# Minibinder variants against an Acidobacteriota MPN domain-containing protein

The target was an MPN domain-containing protein from unclassified Acidobacteriota, and the sequence used may be a single domain of it.

Target sequence: MKNSSTGIRVARAAIDAVVAHARAAAPDECCGLLIGTTDDIVAARPAWNAADDARRRYVVDPKDHFDGRRDARARGLEVVGFYHSHPRSPAAPSETDRAEASYDDYLYLIVGLAAEPPQVACFRLERGNFLEVPFVTVA

Starting 77-residue minibinder: MDGAIKRIIAIAREEAESIEKGRNRKGALKVLDGVEEEFDVEYLRVVVKFLGKVNPGFRKEAKKLIRQLEKWERENS

Backbone model:
């Protein structure tokens, strides 16, 4: 189905990879990179969670961020955002997420493991505010 | 390389070198080495943001450096 300018498309394989990473990392938060173009997430690339309190926070490793961007550009793609997980809370930005997010115009995909099946939601950071972005999963 | 950028890199490197040996220190220093070899303001911003997130005592300085990078970008774009 053709996506409008108000929503984005996310590859099924990327969703599956994010959920698998989230489950494997629990009870720690996982994180990683969203690879794609303006309105498309085509891949997810895991990153080291460098936070000292990984149960409650994530910090994307800067080397993984650097390498991921270089590798994406070699494929004609970009890092368009981050993903992370909430092992015990909903797929919505926490107070810590809101205080620490610093990449305006990035997409933030959040996986909440409090529910089964896991809840997945996507947001865009605009002028310091998380705005939920509707998405469809594509093959 | 611009003197303001060299100063920001030096501050970031000093902070990265104060991190306990391990993956965080190595990762930050590796990015800084890359920035010095082939400058990219986005990567400098990435490592400065990282340092502010892993060391709360550096957070205020990191925000100041980010504002300086933004000023530099306006003047050089």
């Amino acid at each position: 189905m053709k996506n409008s300018s108000t929503g984005i498309r996310v590859a099924r394989a990327a969703i599956d990879a994010v959920v698998a990473h989230a489950r494997a990392a629990a009870p720690d938060e996982c994180c990683g990179l969203l690879i794609g173009t303006t309105d498309d997430i085509v891949a997810a690339r895991p990153a080291w969670n460098a936070a000292d309190d990984a149960r409650r926070r994530y910090v994307v490793d800067p080397k993984d961020h650097f390498d991921g961007r270089r590798d994406a550009r070699a494929r004609g793609l970009e890092v368009v955002g981050f993903y992370h997980s909430h092992p015990r809370s909903p797929a919505a930005p926490s107070e810590t997420d809101r205080a620490e997010a610093s990449y305006d115009d990035y997409l933030y995909l959040i996986v909440g493991l409090a529910a089964e099946p896991p809840q997945v939601a996507c947001f865009r950071l605009e002028r310091g505010n998380f705005l939920e972005v509707p998405f469809v999963t594509v093959a | 390389m611009d003197g303001a950028i060299k100063r920001i890199i030096a501050i970031a490197r000093e902070e990265a070198e104060s991190i306990e040996k391990g993956r965080n220190r190595k990762g930050a220093l590796k990015v800084l080495d890359g920035v010095e070899e082939e400058f990219d303001v986005e990567y400098l911003r990435v490592v400065v943001k990282f340092l502010g997130k892993v060391n709360p005592g550096f957070r205020k300085e990191a925000k100041k450096l980010i504002r300086q990078l933004e000023k530099w970008e306006r003047e050089n774009s």

The site on the target comprised the helical residues P62, K63, H65, F66, R69, R70, R73 and E100, together with loop residues including W48, A50, R57, V59, S102 and Y103. The binder faced it with its second and third helices. Each trial made one swap in the incumbent, the best design up to that point. All structures and binding outcomes here were computed predictions, not measurements.

## 1. E42D

For binding to the target, E42D was predicted to be detrimental. In binder helix 3, E42 lay against target R69 and formed a salt bridge with it. Aspartate, one methylene shorter, kept the bridge but not the packing, suggesting that charge alone was not enough.

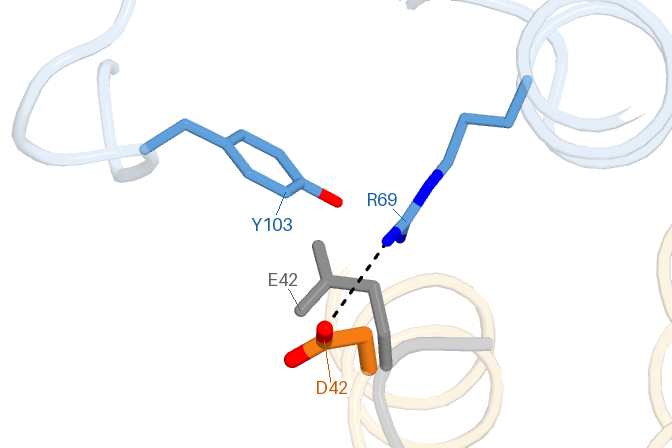
E42D with target R69 and Y103, showing the old side chain in gray, the new one in orange and target residues in blue. Each close-up shows one of several predicted models, with close polar atoms joined by dashes; some don't hold up in repeat predictions, and the text doesn't count them.

## 2. V46T

Introducing V46T gave looser predicted binding. V46, in helix 3, nestled against target P62, H65 and Y103, whereas threonine met only the first two. The side chains are similar in shape, so placing a hydroxyl among these rings was the likely cost.

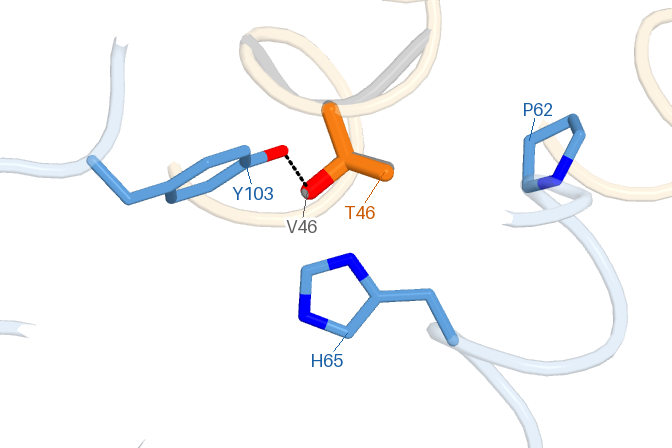
V46T with target P62, H65 and Y103.

## 3. F50E

F50E yielded a binder expected to grip the target far less firmly than the incumbent. From helix 3, the F50 ring covered a nonpolar patch formed by target A50, V59 and P62. The variant could not be placed reliably, so its contacts were unknown, but a carboxylate would probably be costly to bury there.

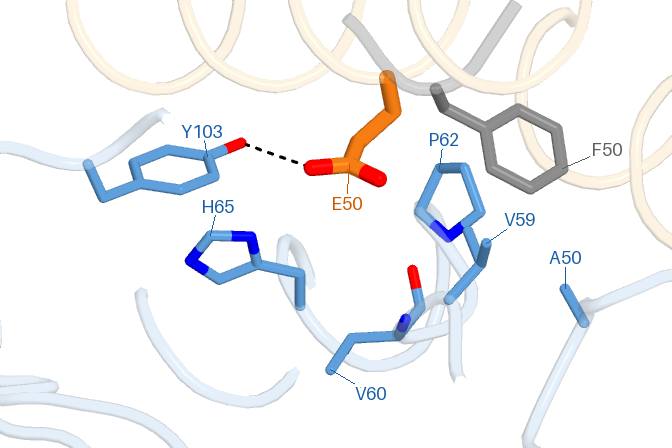
F50E with target A50, V59, V60, P62, H65 and Y103.

## 4. V54A

Swapped into the incumbent, V54A impaired modelled binding. V54 in helix 3 only grazed target A50 and V59, and alanine made no consistent contact. Binder K53 also rearranged, trading hydrogen bonds to target S102 and the E100 backbone for one to the Y58 backbone and packing against E100, while binder N24 settled against target A50. The valine may have helped position its neighbors.

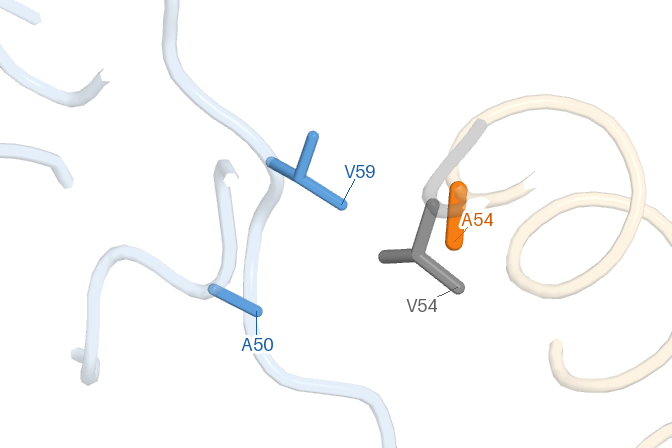
V54A with target A50 and V59.

## 5. D40Y

The D40Y variant lost a great deal of predicted affinity. D40, in the loop before helix 3, just brushed target R73. Tyrosine lay against target F66, and binder E42 gained a salt bridge to target R73. These added contacts did not explain the loss.

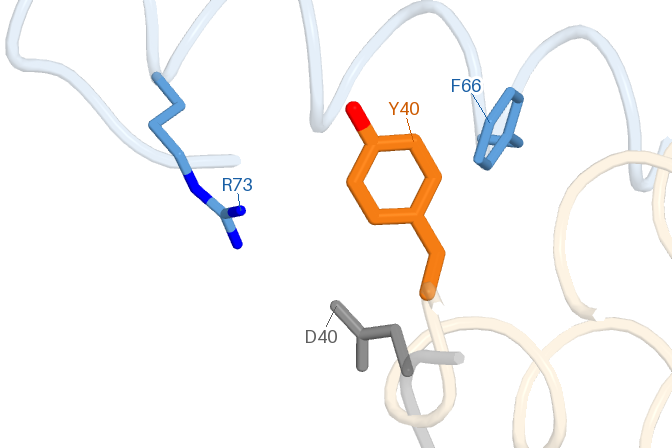
D40Y with target F66 and R73.

## 6. R23M

Built into the incumbent, R23M loosened computed binding. R23 in helix 2 rested on target W48 and formed a salt bridge with target D64. Methionine lost the bridge and hardly reached the tryptophan. Arginine probably suited this spot because its flat, positive tip can both lie on an aromatic ring and pair with an acid.

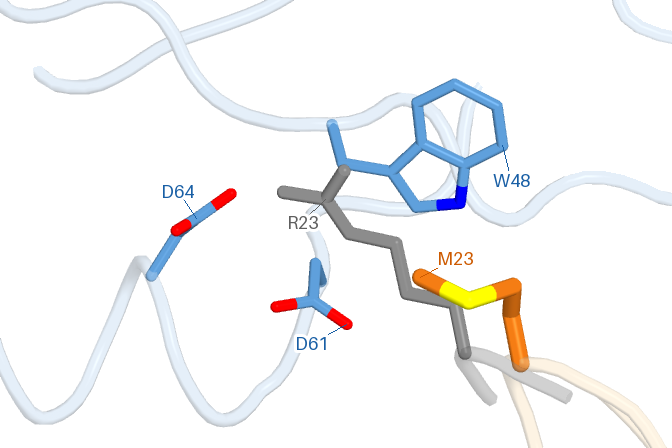
R23M with target W48, D61 and D64.

## 7. N24W

As far as predicted binding went, N24W was harmful. N24 in helix 2 hydrogen-bonded to the backbone of target A50. Tryptophan kept such a bond and added packing against target A50 and D52. However, binder F50 lost touch with target A50, and binder K53 lost its hydrogen bond to target S102, so the bulky ring may have disturbed the seating of helix 3.

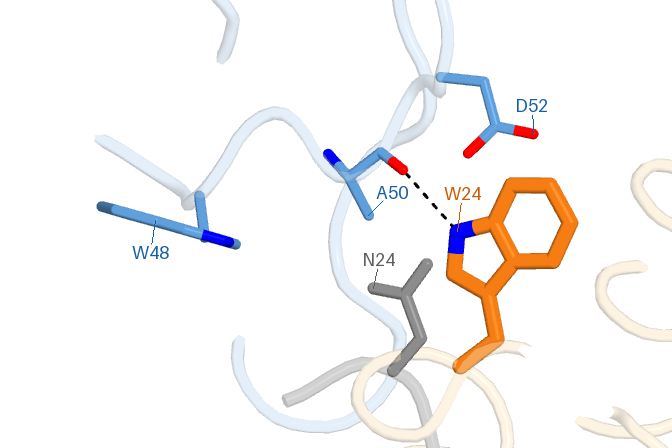
N24W with target W48, A50 and D52.

## 8. K30A

With K30A introduced, predicted binding became tighter. K30 in helix 2 lay against target K63, and alanine preserved that contact. The gain plausibly came from removing a flexible, positive side chain from beside another lysine. This variant became the incumbent.

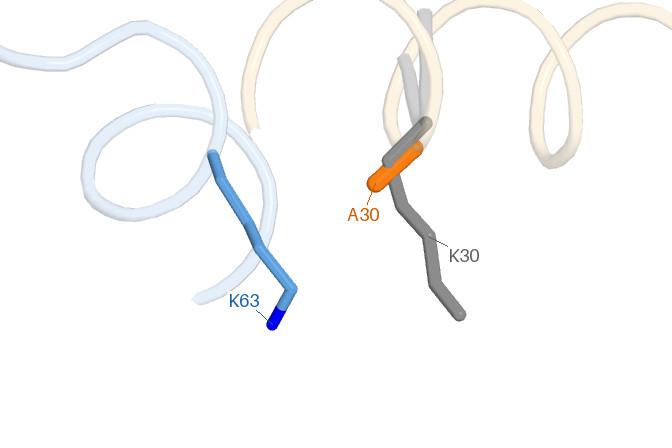
K30A with target K63.

## 9. E42D

E42D, now alongside K30A, produced a binder predicted to hold the target less firmly than the incumbent. Here E42 made only a salt bridge to target R69, while aspartate leaned on R69 and bridged to both it and target R73. The contacts did not account for the result, and they cast doubt on lost packing as the explanation in trial 1.

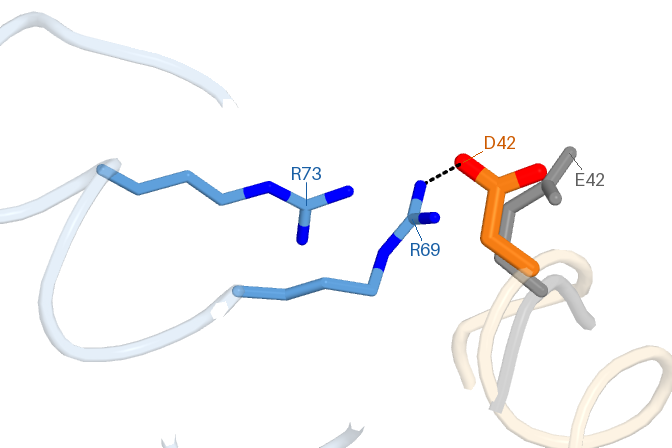
E42D with target R69 and R73.

## 10. R23E

Placed in the incumbent, R23E severely impaired predicted binding. R23 still rested on target W48, though without its earlier salt bridge, and glutamate found no lasting contact. Besides giving up the tryptophan, the swap may have brought an unwelcome negative charge toward target D64.

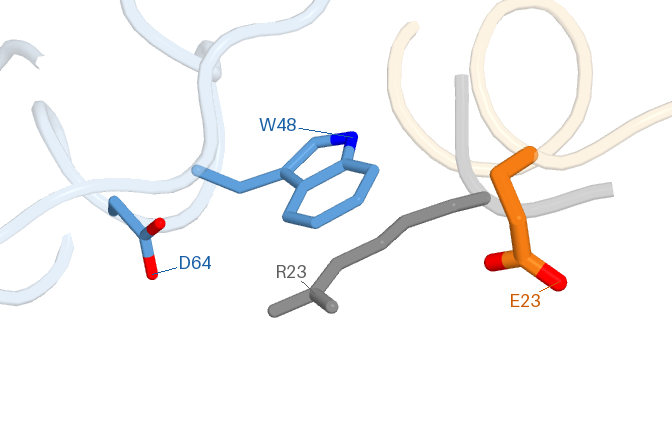
R23E with target W48 and D64.

## 11. N24Y

The N24Y variant suffered a large drop in computed affinity. Asparagine had hydrogen-bonded to the backbone of target A50, but with tyrosine the complex was too uncertain for contacts to be read. Together with N24W, this suggested that the position accommodated large aromatic rings poorly.

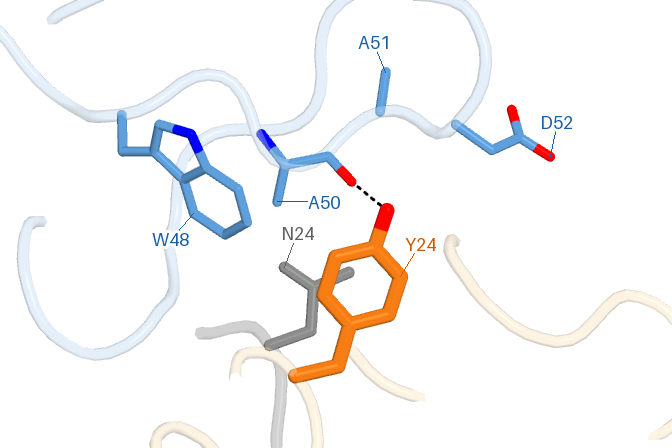
N24Y with target W48, A50, A51 and D52.

## 12. R23S

Engineered into the incumbent, R23S greatly loosened modelled binding. Arginine's contact with target W48 disappeared, and the short serine made no stable contact in its place. Methionine, glutamate and serine had each given up both the positive charge and close packing on the tryptophan, so either feature could have mattered.

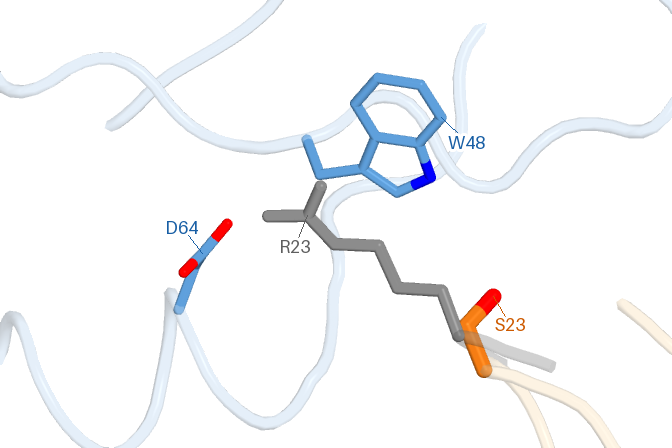
R23S with target W48 and D64.

## 13. G27A

In terms of predicted binding, G27A was highly beneficial. G27 in helix 2 only skimmed target P62 and K63, whereas alanine's methyl group sat against P62. Binder Y43 also gained a hydrogen bond to target R69. The methyl probably filled a small gap, and alanine's greater helix propensity may have helped. G27A joined K30A in the incumbent.

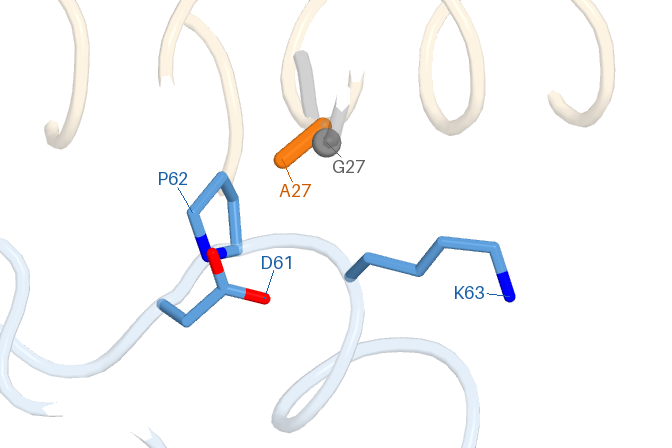
G27A with target D61, P62 and K63.

## 14. D40K

Introducing D40K led to tighter computed binding. In this incumbent, loop residue D40 formed a salt bridge with target R69, while lysine lay against target R73 despite their like charges. Binder E42 gained a salt bridge to target R73, and binder Y43 exchanged its hydrogen bond to target R69 for packing on R70. Binder K49 went from packing against target S102 to making another hydrogen bond with it, and binder F50 lost contact with target A50.

No single contact clearly explained the gain, particularly as the same E42 bridge had appeared with D40Y. D40K was carried forward with G27A and K30A.

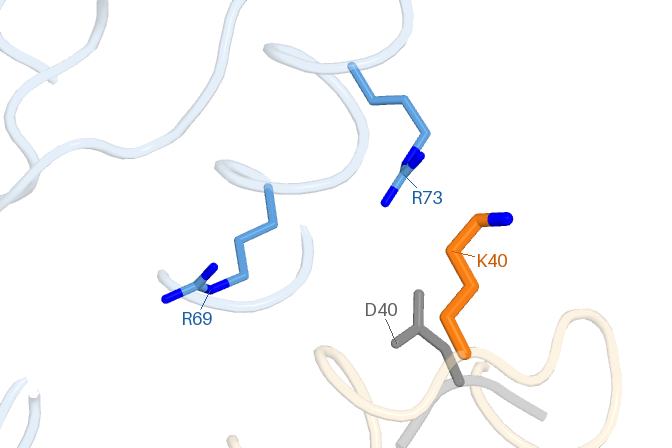
D40K with target R69 and R73.

## 15. V46W

V46W gave a binder expected to grip the target much less firmly than the incumbent. Valine fitted against target P62 and H65, and the tryptophan variant had no dependable bound arrangement. The large ring probably could not fit the space that valine occupied.

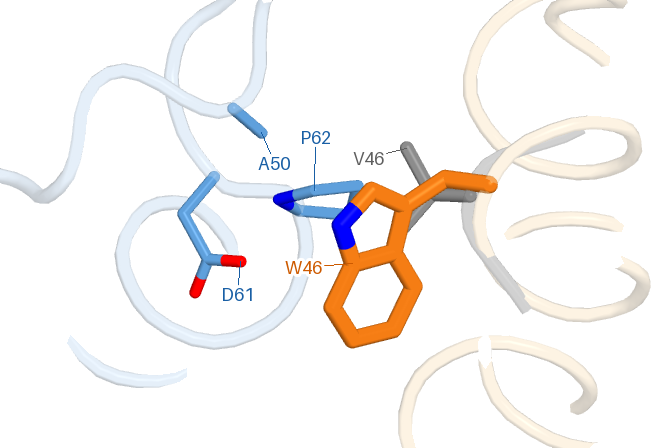
V46W, with the old binder laid onto the new pose, beside target A50, D61 and P62.

## 16. K49R

Swapped into the incumbent, K49R left predicted binding about the same. K49 in helix 3 hydrogen-bonded to the backbone and side chain of target S102 and rested on target Y103. Arginine kept the backbone bond and the Y103 contact but replaced the side-chain bond with packing, and binder F50 regained target A50. Either long, basic residue seemed to serve, and the incumbent kept lysine.

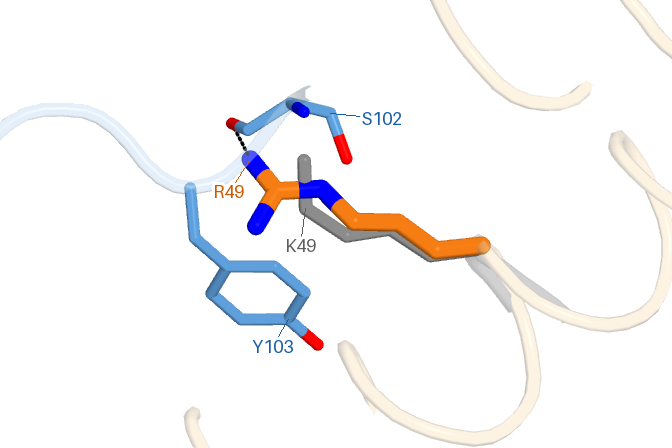
K49R with target S102 and Y103.

## 17. V35I

The V35I variant roughly kept its predicted affinity. At this helix 2 position, valine and isoleucine both made only glancing contact with target F66, although binder F50 again picked up target A50. The extra carbon apparently added little, and the swap was not retained.

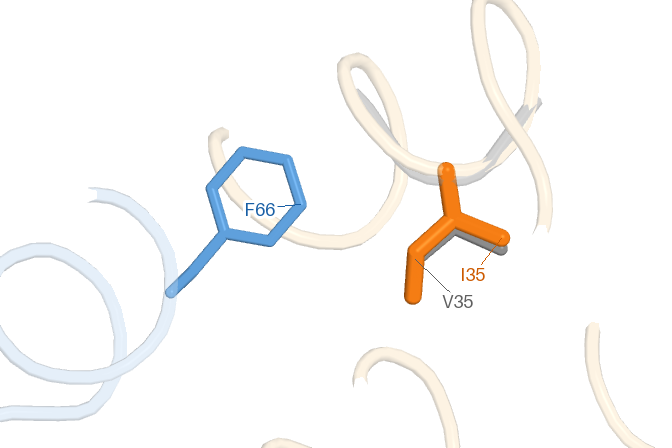
V35I with target F66.

## The resulting design

The best design overall carried G27A, K30A and D40K. It was predicted to bind far better than the start, and its interface was modelled with confidence.

Final sequence: MDGAIKRIIAIAREEAESIEKGRNRKAALAVLDGVEEEFKVEYLRVVVKFLGKVNPGFRKEAKKLIRQLEKWERENS

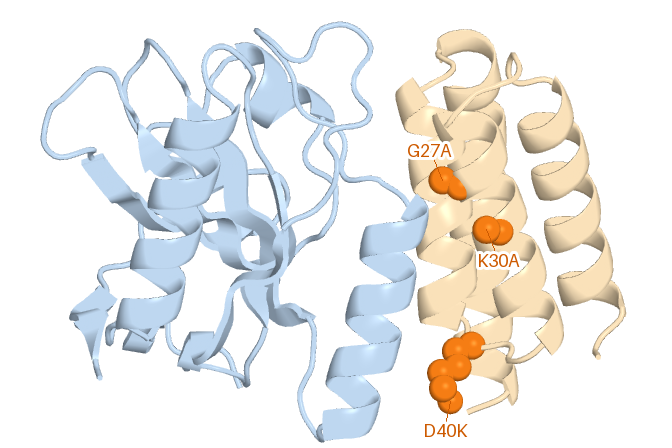
The whole final complex, with the target in pale blue, the binder in pale orange and side chains that differ from the start as orange spheres.

## What this target wants from a binder

The predictions favored a closely fitted nonpolar center around target P62, made of binder A27, V31, V46 and F50. Alanine did much better than glycine at 27, valine beat both a polar and a bulky replacement at 46, and phenylalanine far outdid glutamate at 50. Beside target K63, alanine was preferred to lysine at binder position 30.

Around that center, the predictions favored a binder with arginine at 23 against target W48, lysine or arginine at 49 against target S102 and Y103, and valine over alanine at 54. Facing target R69 and R73, glutamate beat aspartate at binder position 42, yet lysine did best at 40, so charge matching alone was a poor guide. Binder E38 paired with target R70, binder Y43 covered target F66 and nearby arginines, and binder K53 met target R57 and V59, but these three, like V31, were never varied.

The binder changes most strongly disfavored in the predictions were glutamate or serine at 23, tyrosine at 24 or 40, tryptophan at 46 and glutamate at 50.